# Designing a minibinder for a ribosomal subunit interface protein

The target is a ribosomal subunit interface protein from unclassified Candidatus Micrarchaeota.

Target sequence: MEIGYMVLRRIKRKARALRGKVFSKLGYVPANVTVSGLKAGEQVFQESVLEECRSSLRKIRKRVRASELKVHVKSSQRGKGRRFEIKGTVILVHGMLHASASDRDLYLALTRVLYELEHAAMHSRK

Starting binder sequence: MKIIKEILRILLEIFSKIVRYFLRRYFDRLARRHGRRHRIRRERRRFIRIFFRIMQYMTEIIERIA

All structures and binding effects here come from computation, not measurement.

## The helices facing target Phe45 and Glu52

What's the verdict on the binder mutations Ile48Leu/Thr59Val? Favourable: predicted binding improves, and this design becomes the running best. On the binder's second helix, Leu48 rests against target Tyr107 as isoleucine did. Thr59 only grazed target Phe45, whereas valine packs against it. Replacing a hydroxyl with a methyl plausibly suits that aromatic ring, though neither mutation is tested alone.

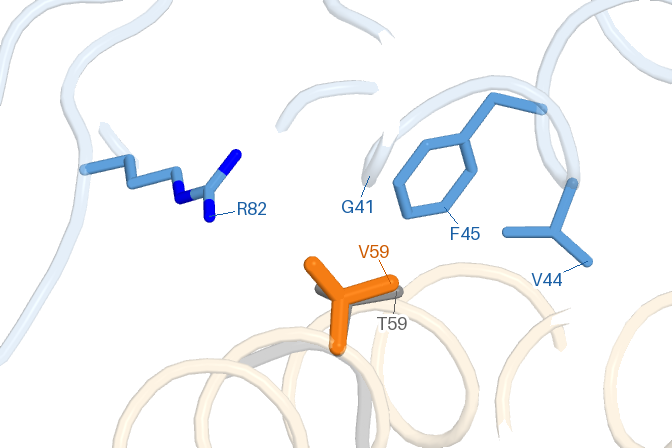
Thr59Val, with the old side chain gray, the new one orange, and target Gly41, Val44, Phe45 and Arg82 blue. Here and below, any dashes link polar atoms that lie close in one sampled model; some don't hold up in repeat predictions, and the text doesn't count them.

Does Arg20Tyr/Ile50Arg make the binder bind better? Yes, predicted binding goes up, and both mutations join the running best. On the first helix, position 20 trades a salt bridge with target Glu51 for packing against it and a hydrogen bond to target Glu52. Binder Ile3 and Glu6 also gain contact with target Lys12. Position 50 makes no lasting contact either way, so tyrosine seems the likelier contributor.

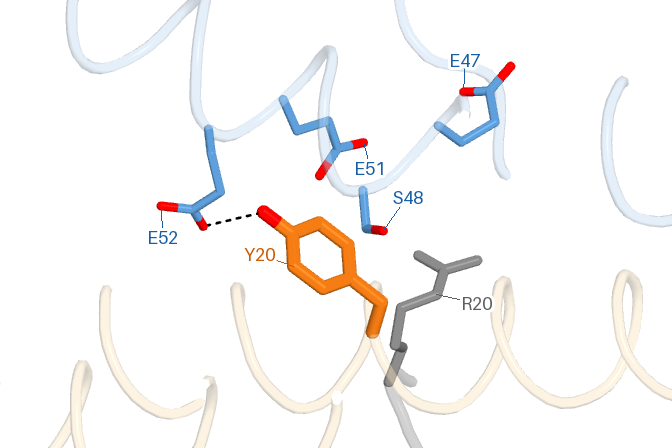
Arg20Tyr beside target Glu47, Ser48, Glu51 and Glu52.

Is the effect of Ile10Val/Arg44Glu on affinity positive, negative, or null? Negative in the prediction, so the running best stays. The shorter Val10 no longer reaches target Ala15, Arg16 and Arg19, and position 44 loses its salt bridge with target Glu52. Placing a negative charge near that acidic residue may be part of the cost.

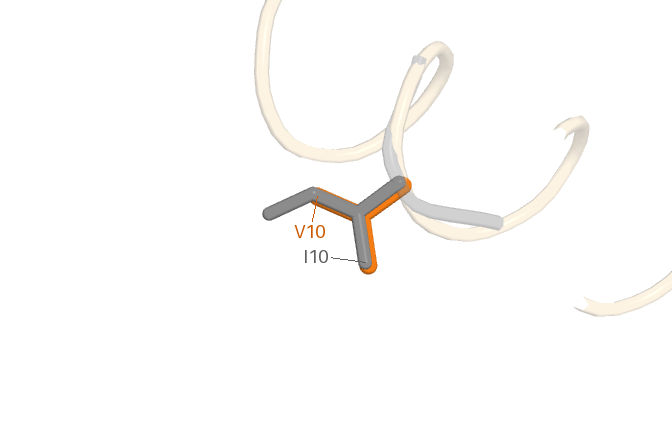
Ile10Val, with the old binder laid onto the new pose and no target residue near enough to draw.

## The first helix along target Lys12 to Leu26

How would you characterise the impact of Tyr21Trp/Ile61Arg on the bound state? The modelled bound state is destabilised, and the pair is dropped. Binder Tyr21 lies against target Leu26, but tryptophan loses that contact, perhaps because its larger ring fits poorly. Position 61 has no stable partner on the target before or after.

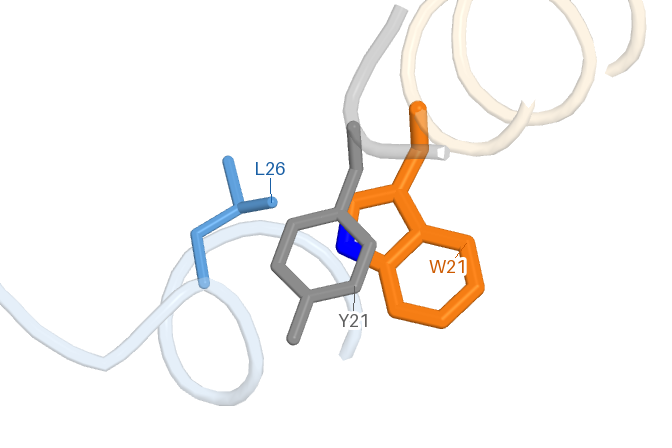
Tyr21Trp with target Leu26.

What's the verdict on Glu13Gln/Tyr21Trp? Unfavourable, with weaker predicted binding. Gln13 keeps the packing against target Gln43 and Val44 but, being uncharged, cannot keep the salt bridge to target Arg19. Trp21 only brushes target Leu26, so either mutation could be responsible.

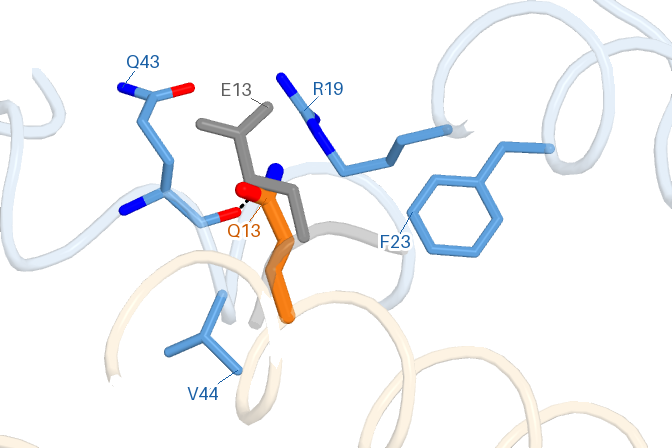
Glu13Gln among target Arg19, Phe23, Gln43 and Val44.

Does Tyr21Trp/Phe51Tyr improve binding? No, this design is predicted to bind worse. Position 51 skims target Ser48 with or without the added hydroxyl. Trp21 again gives up target Leu26, which makes it the more likely cause.

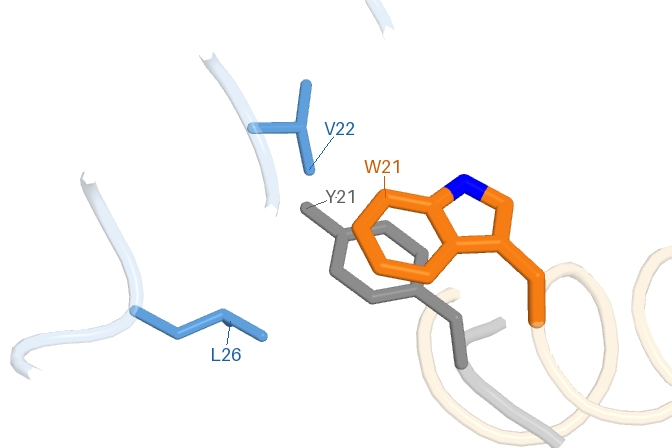
Tyr21Trp with target Val22 and Leu26.

Is the effect of Tyr21Trp/Arg36Lys positive, negative, or null? Strongly negative for predicted affinity. The contact with target Leu26 disappears, and binder Ile3 and Glu6 stop packing against target Lys12. Position 36, in the binder's loop, holds no contact with either side chain. The contacts do not explain why this drop is larger, but every design carrying Trp21 has fared worse.

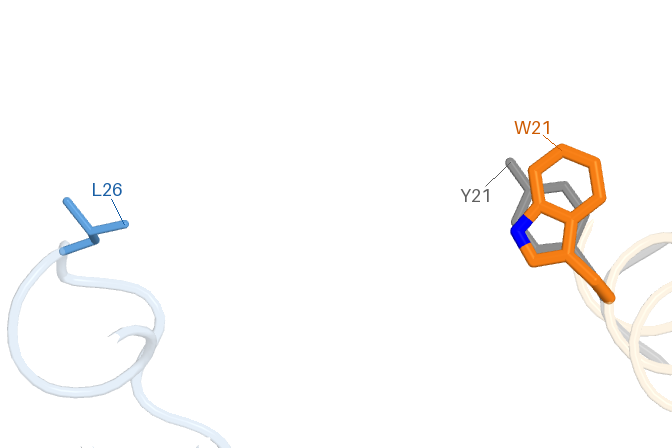
Tyr21Trp shown alongside target Leu26.

What does Glu6Arg/Ile18Phe do to the bound state? It greatly destabilises the modelled complex. Binder Glu6 formed a salt bridge with target Lys12, which a positive arginine cannot do. Binder Ile18 nestled against target Val22, and the bulkier phenylalanine loses that contact. Both charge and shape probably match this stretch less well.

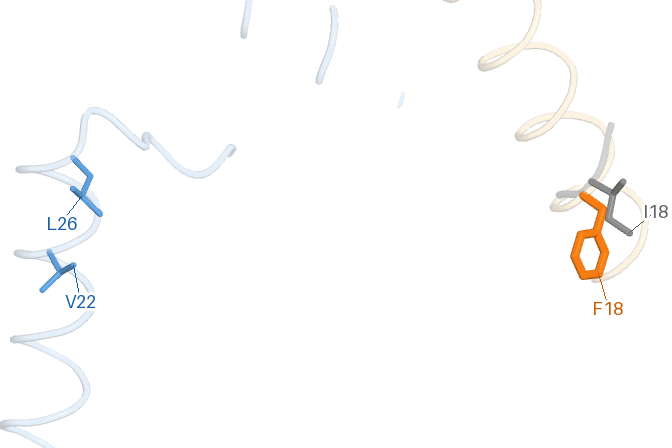
Ile18Phe with target Val22 and Leu26.

## The charged borders of the interface

What's the verdict on Tyr20Val/Arg24Lys? Neutral: predicted binding is about the same, and the running best keeps Tyr20 and Arg24. Val20 loses the hydrogen bond to target Glu52 but packs against target Glu47, Ser48 and Glu51. Lys24 still touches target Glu51, without the salt bridge. These polar links appear dispensable, or new packing offsets their loss.

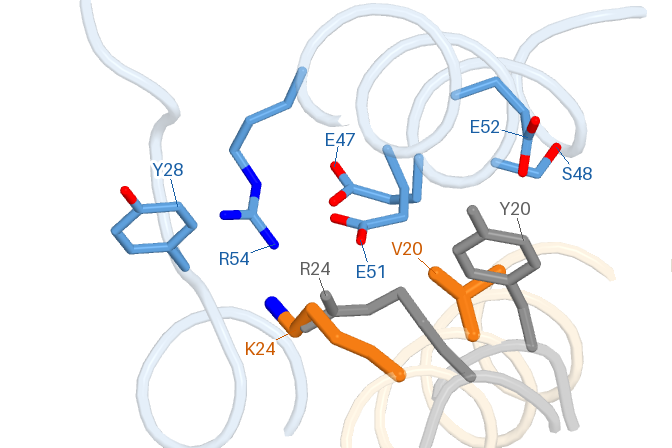
Tyr20Val/Arg24Lys with target Tyr28, Glu47, Ser48, Glu51, Glu52 and Arg54.

Does Glu60Gln/Glu63Tyr make the binder bind better? No, predicted binding is far worse. In the running best, both glutamates, near the end of the second helix, form salt bridges with target Arg82. The new design cannot be placed reliably on the target, so its contacts are unknown. Removing the negative charge around that arginine is a reasonable explanation.

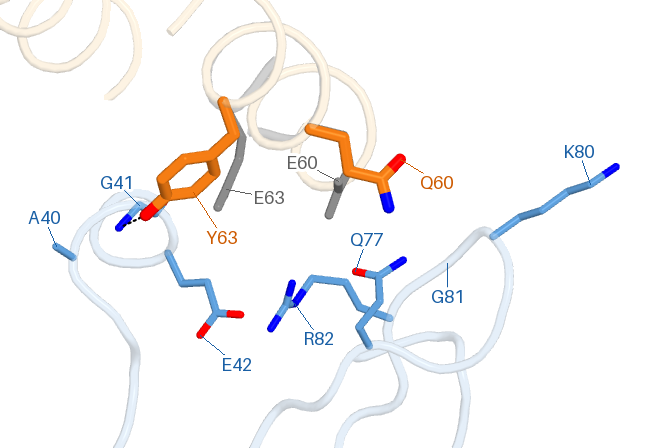
Glu60Gln/Glu63Tyr with target residues including Gln77, Lys80 and Arg82.

Is the effect of Arg44Lys/Leu48Val on affinity positive, negative, or null? Essentially null as computed, and the pair is not kept. Val48 still packs against target Tyr107. Lys44 loses the salt bridge to target Glu52, which suggests that losing this bridge does not by itself explain the earlier Ile10Val/Arg44Glu result.

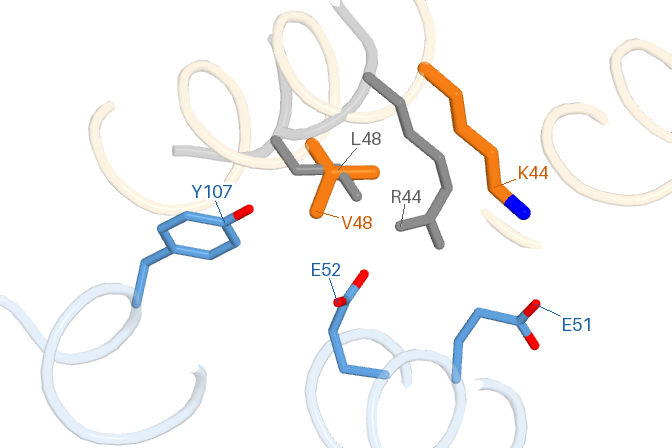
Arg44Lys/Leu48Val beside target Glu51, Glu52 and Tyr107.

How would you characterise the impact of Glu13Asp/Leu48Trp? The predicted bound state is strongly destabilised. Asp13 keeps the charge but is shorter, losing the salt bridge to target Arg19 and scarcely reaching target Gln43 and Val44. Trp48 still meets target Tyr107. Reach at position 13 seems to matter, although tryptophan's bulk may also contribute.

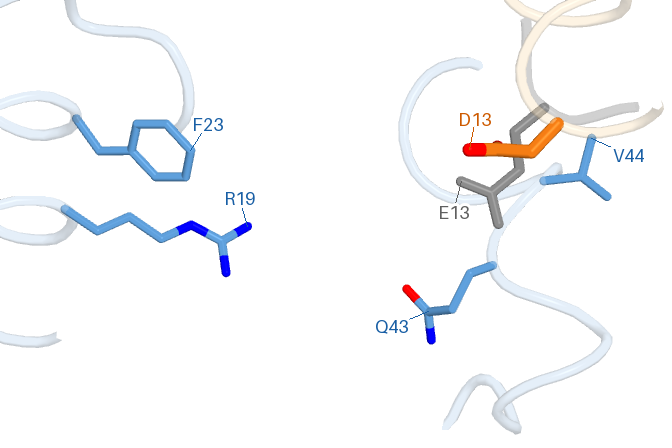
Glu13Asp with target Arg19, Phe23, Gln43 and Val44.

What's the verdict on Ile10Lys/Arg64Ala? Neutral, with predicted binding little changed and the running best retained. Lys10 gives up the packing against target Ala15, Arg16 and Arg19, and Ala64 loses a hydrogen bond to the backbone of target Lys80. Binder Ile3 also comes away from target Leu8, Arg9 and Lys12. Lost contacts at binder positions 3 and 10 are therefore weak explanations for declines in other designs.

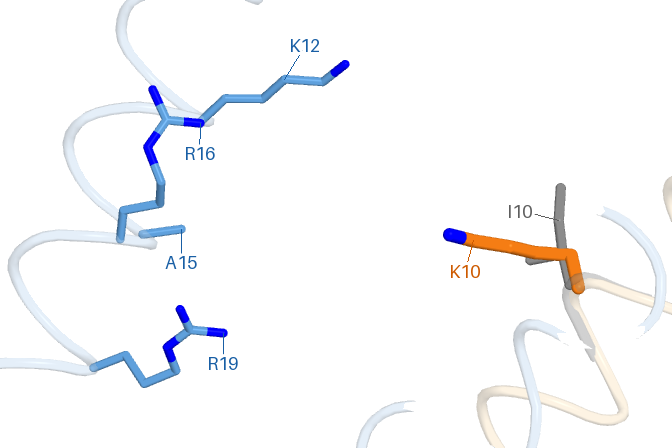
Ile10Lys with target Lys12, Ala15, Arg16 and Arg19.

Does Glu13Gln/Arg49Ile strengthen binding? No, it is expected to weaken it. Gln13 again forfeits the salt bridge to target Arg19. Ile49 keeps the packing against target Tyr107 and Leu108 but loses the bridge to target Asp105, which binder Arg53 takes over. The Arg49 bridge also vanished in neutral designs, so position 13 is the stronger suspect.

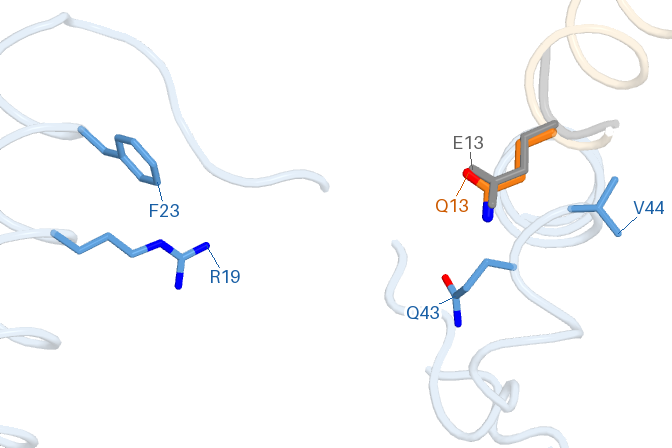
Glu13Gln beside target Arg19, Phe23, Gln43 and Val44.

## The surface around target Val44, Phe45 and Tyr107

Is the effect of Phe52Thr/Val59Leu positive, negative, or null? Negative, with a large fall in predicted affinity. Binder Phe52 spans target Phe45, Ser48, Val49, Leu106 and Tyr107, while threonine reaches only Phe45 and Ser48 of that patch. Position 59 shifts from target Phe45 to target Val44. Together, the mutations probably leave this largely nonpolar surface poorly covered.

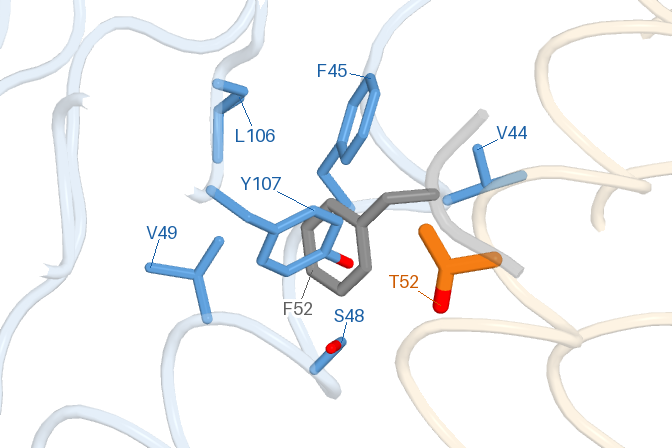
Phe52Thr among target Val44, Phe45, Ser48, Val49, Leu106 and Tyr107.

How does Phe52Asp/Glu60Arg affect the bound state? The modelled complex is much less stable. Asp52 makes hydrogen bonds to target Ser48 and Tyr107 but loses target Val49 and Leu106, and the new bonds probably cannot repay the cost of putting a charge in a greasy patch. Arg60 also loses the salt bridge to target Arg82, so the blame may be shared.

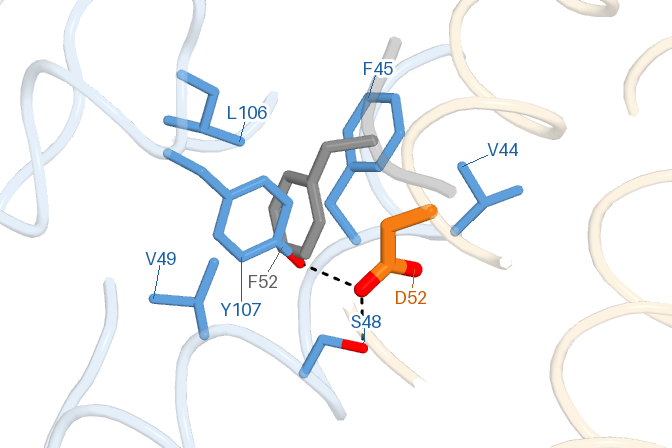
Phe52Asp among target Val44, Phe45, Ser48, Val49, Leu106 and Tyr107.

What's the verdict on Leu12Asp/Arg53Asn? Very unfavourable, with far weaker predicted binding and no dependable bound arrangement. In the running best, Leu12 packs against target Val44, whereas Arg53 only grazes target Arg104 and Asp105. A charged aspartate facing a nonpolar valine is the likelier problem, though there are no new contacts to confirm it.

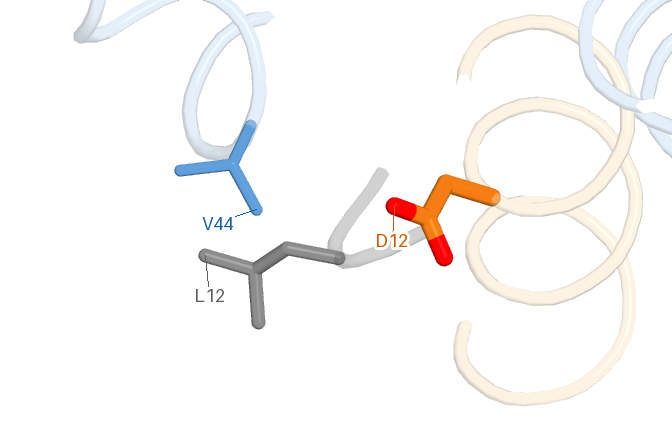
Leu12Asp with target Val44, the variant laid onto the earlier design's pose.

Does Ile10Ala/Gln56Asn make the binder bind better? No, computed binding is far worse. Binder Gln56 hydrogen-bonds to the backbone of target Arg104 and Leu106. The shorter asparagine packs against target Phe45 and Phe84 but makes neither bond. Ala10 loses its contacts too, but a similar loss was tolerated with Lys10, which points towards position 56.

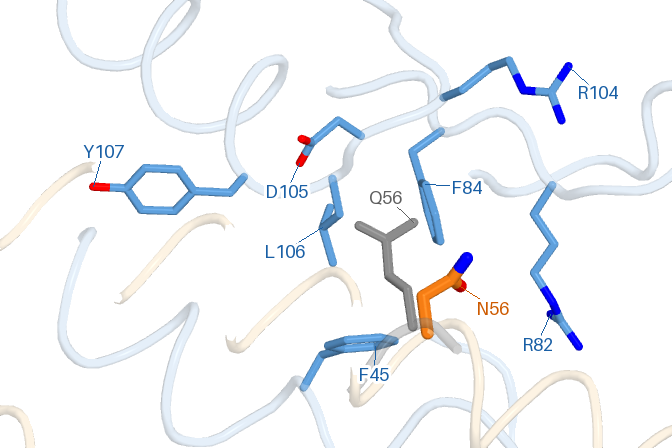
Gln56Asn with target residues including Phe45, Phe84, Arg104 and Leu106.

## The whole interface

The best design overall carries Arg20Tyr/Ile48Leu/Ile50Arg/Thr59Val. It is predicted to bind better than the start, and its interface is modelled with confidence.

Final binder sequence: MKIIKEILRILLEIFSKIVYYFLRRYFDRLARRHGRRHRIRRERRRFLRRFFRIMQYMVEIIERIA

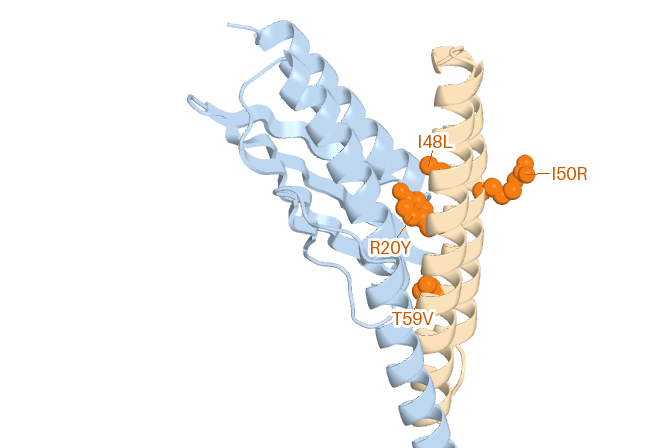
The final complex, with the target pale blue, the binder pale orange, and side chains that differ from the start as orange spheres.

Because mutations came in pairs, the lessons for single positions are inferences. The predictions favour a nonpolar core on the binder: Phe52 across target Phe45, Leu106 and Tyr107, Val59 against target Phe45, and Leu12 against target Val44. Leucine or valine serves at position 48, while Ile18 and Tyr21 suit target Val22 and Leu26.

Around that core, they favour polar side chains with matching charge and reach: Gln56 for the backbone of target Arg104 and Leu106, Glu13 for target Arg19, Glu6 for target Lys12, and Glu60 and Glu63 for target Arg82. Binder position 20 accepts tyrosine or valine, and positions 24 and 44 accept arginine or lysine.

On the binder, the predictions argue against small or charged residues at 52, an acid at 12, shorter side chains at 13 and 56, bulkier ones at 18 and 21, and neutralising or reversing the glutamates that face the target's positive charges.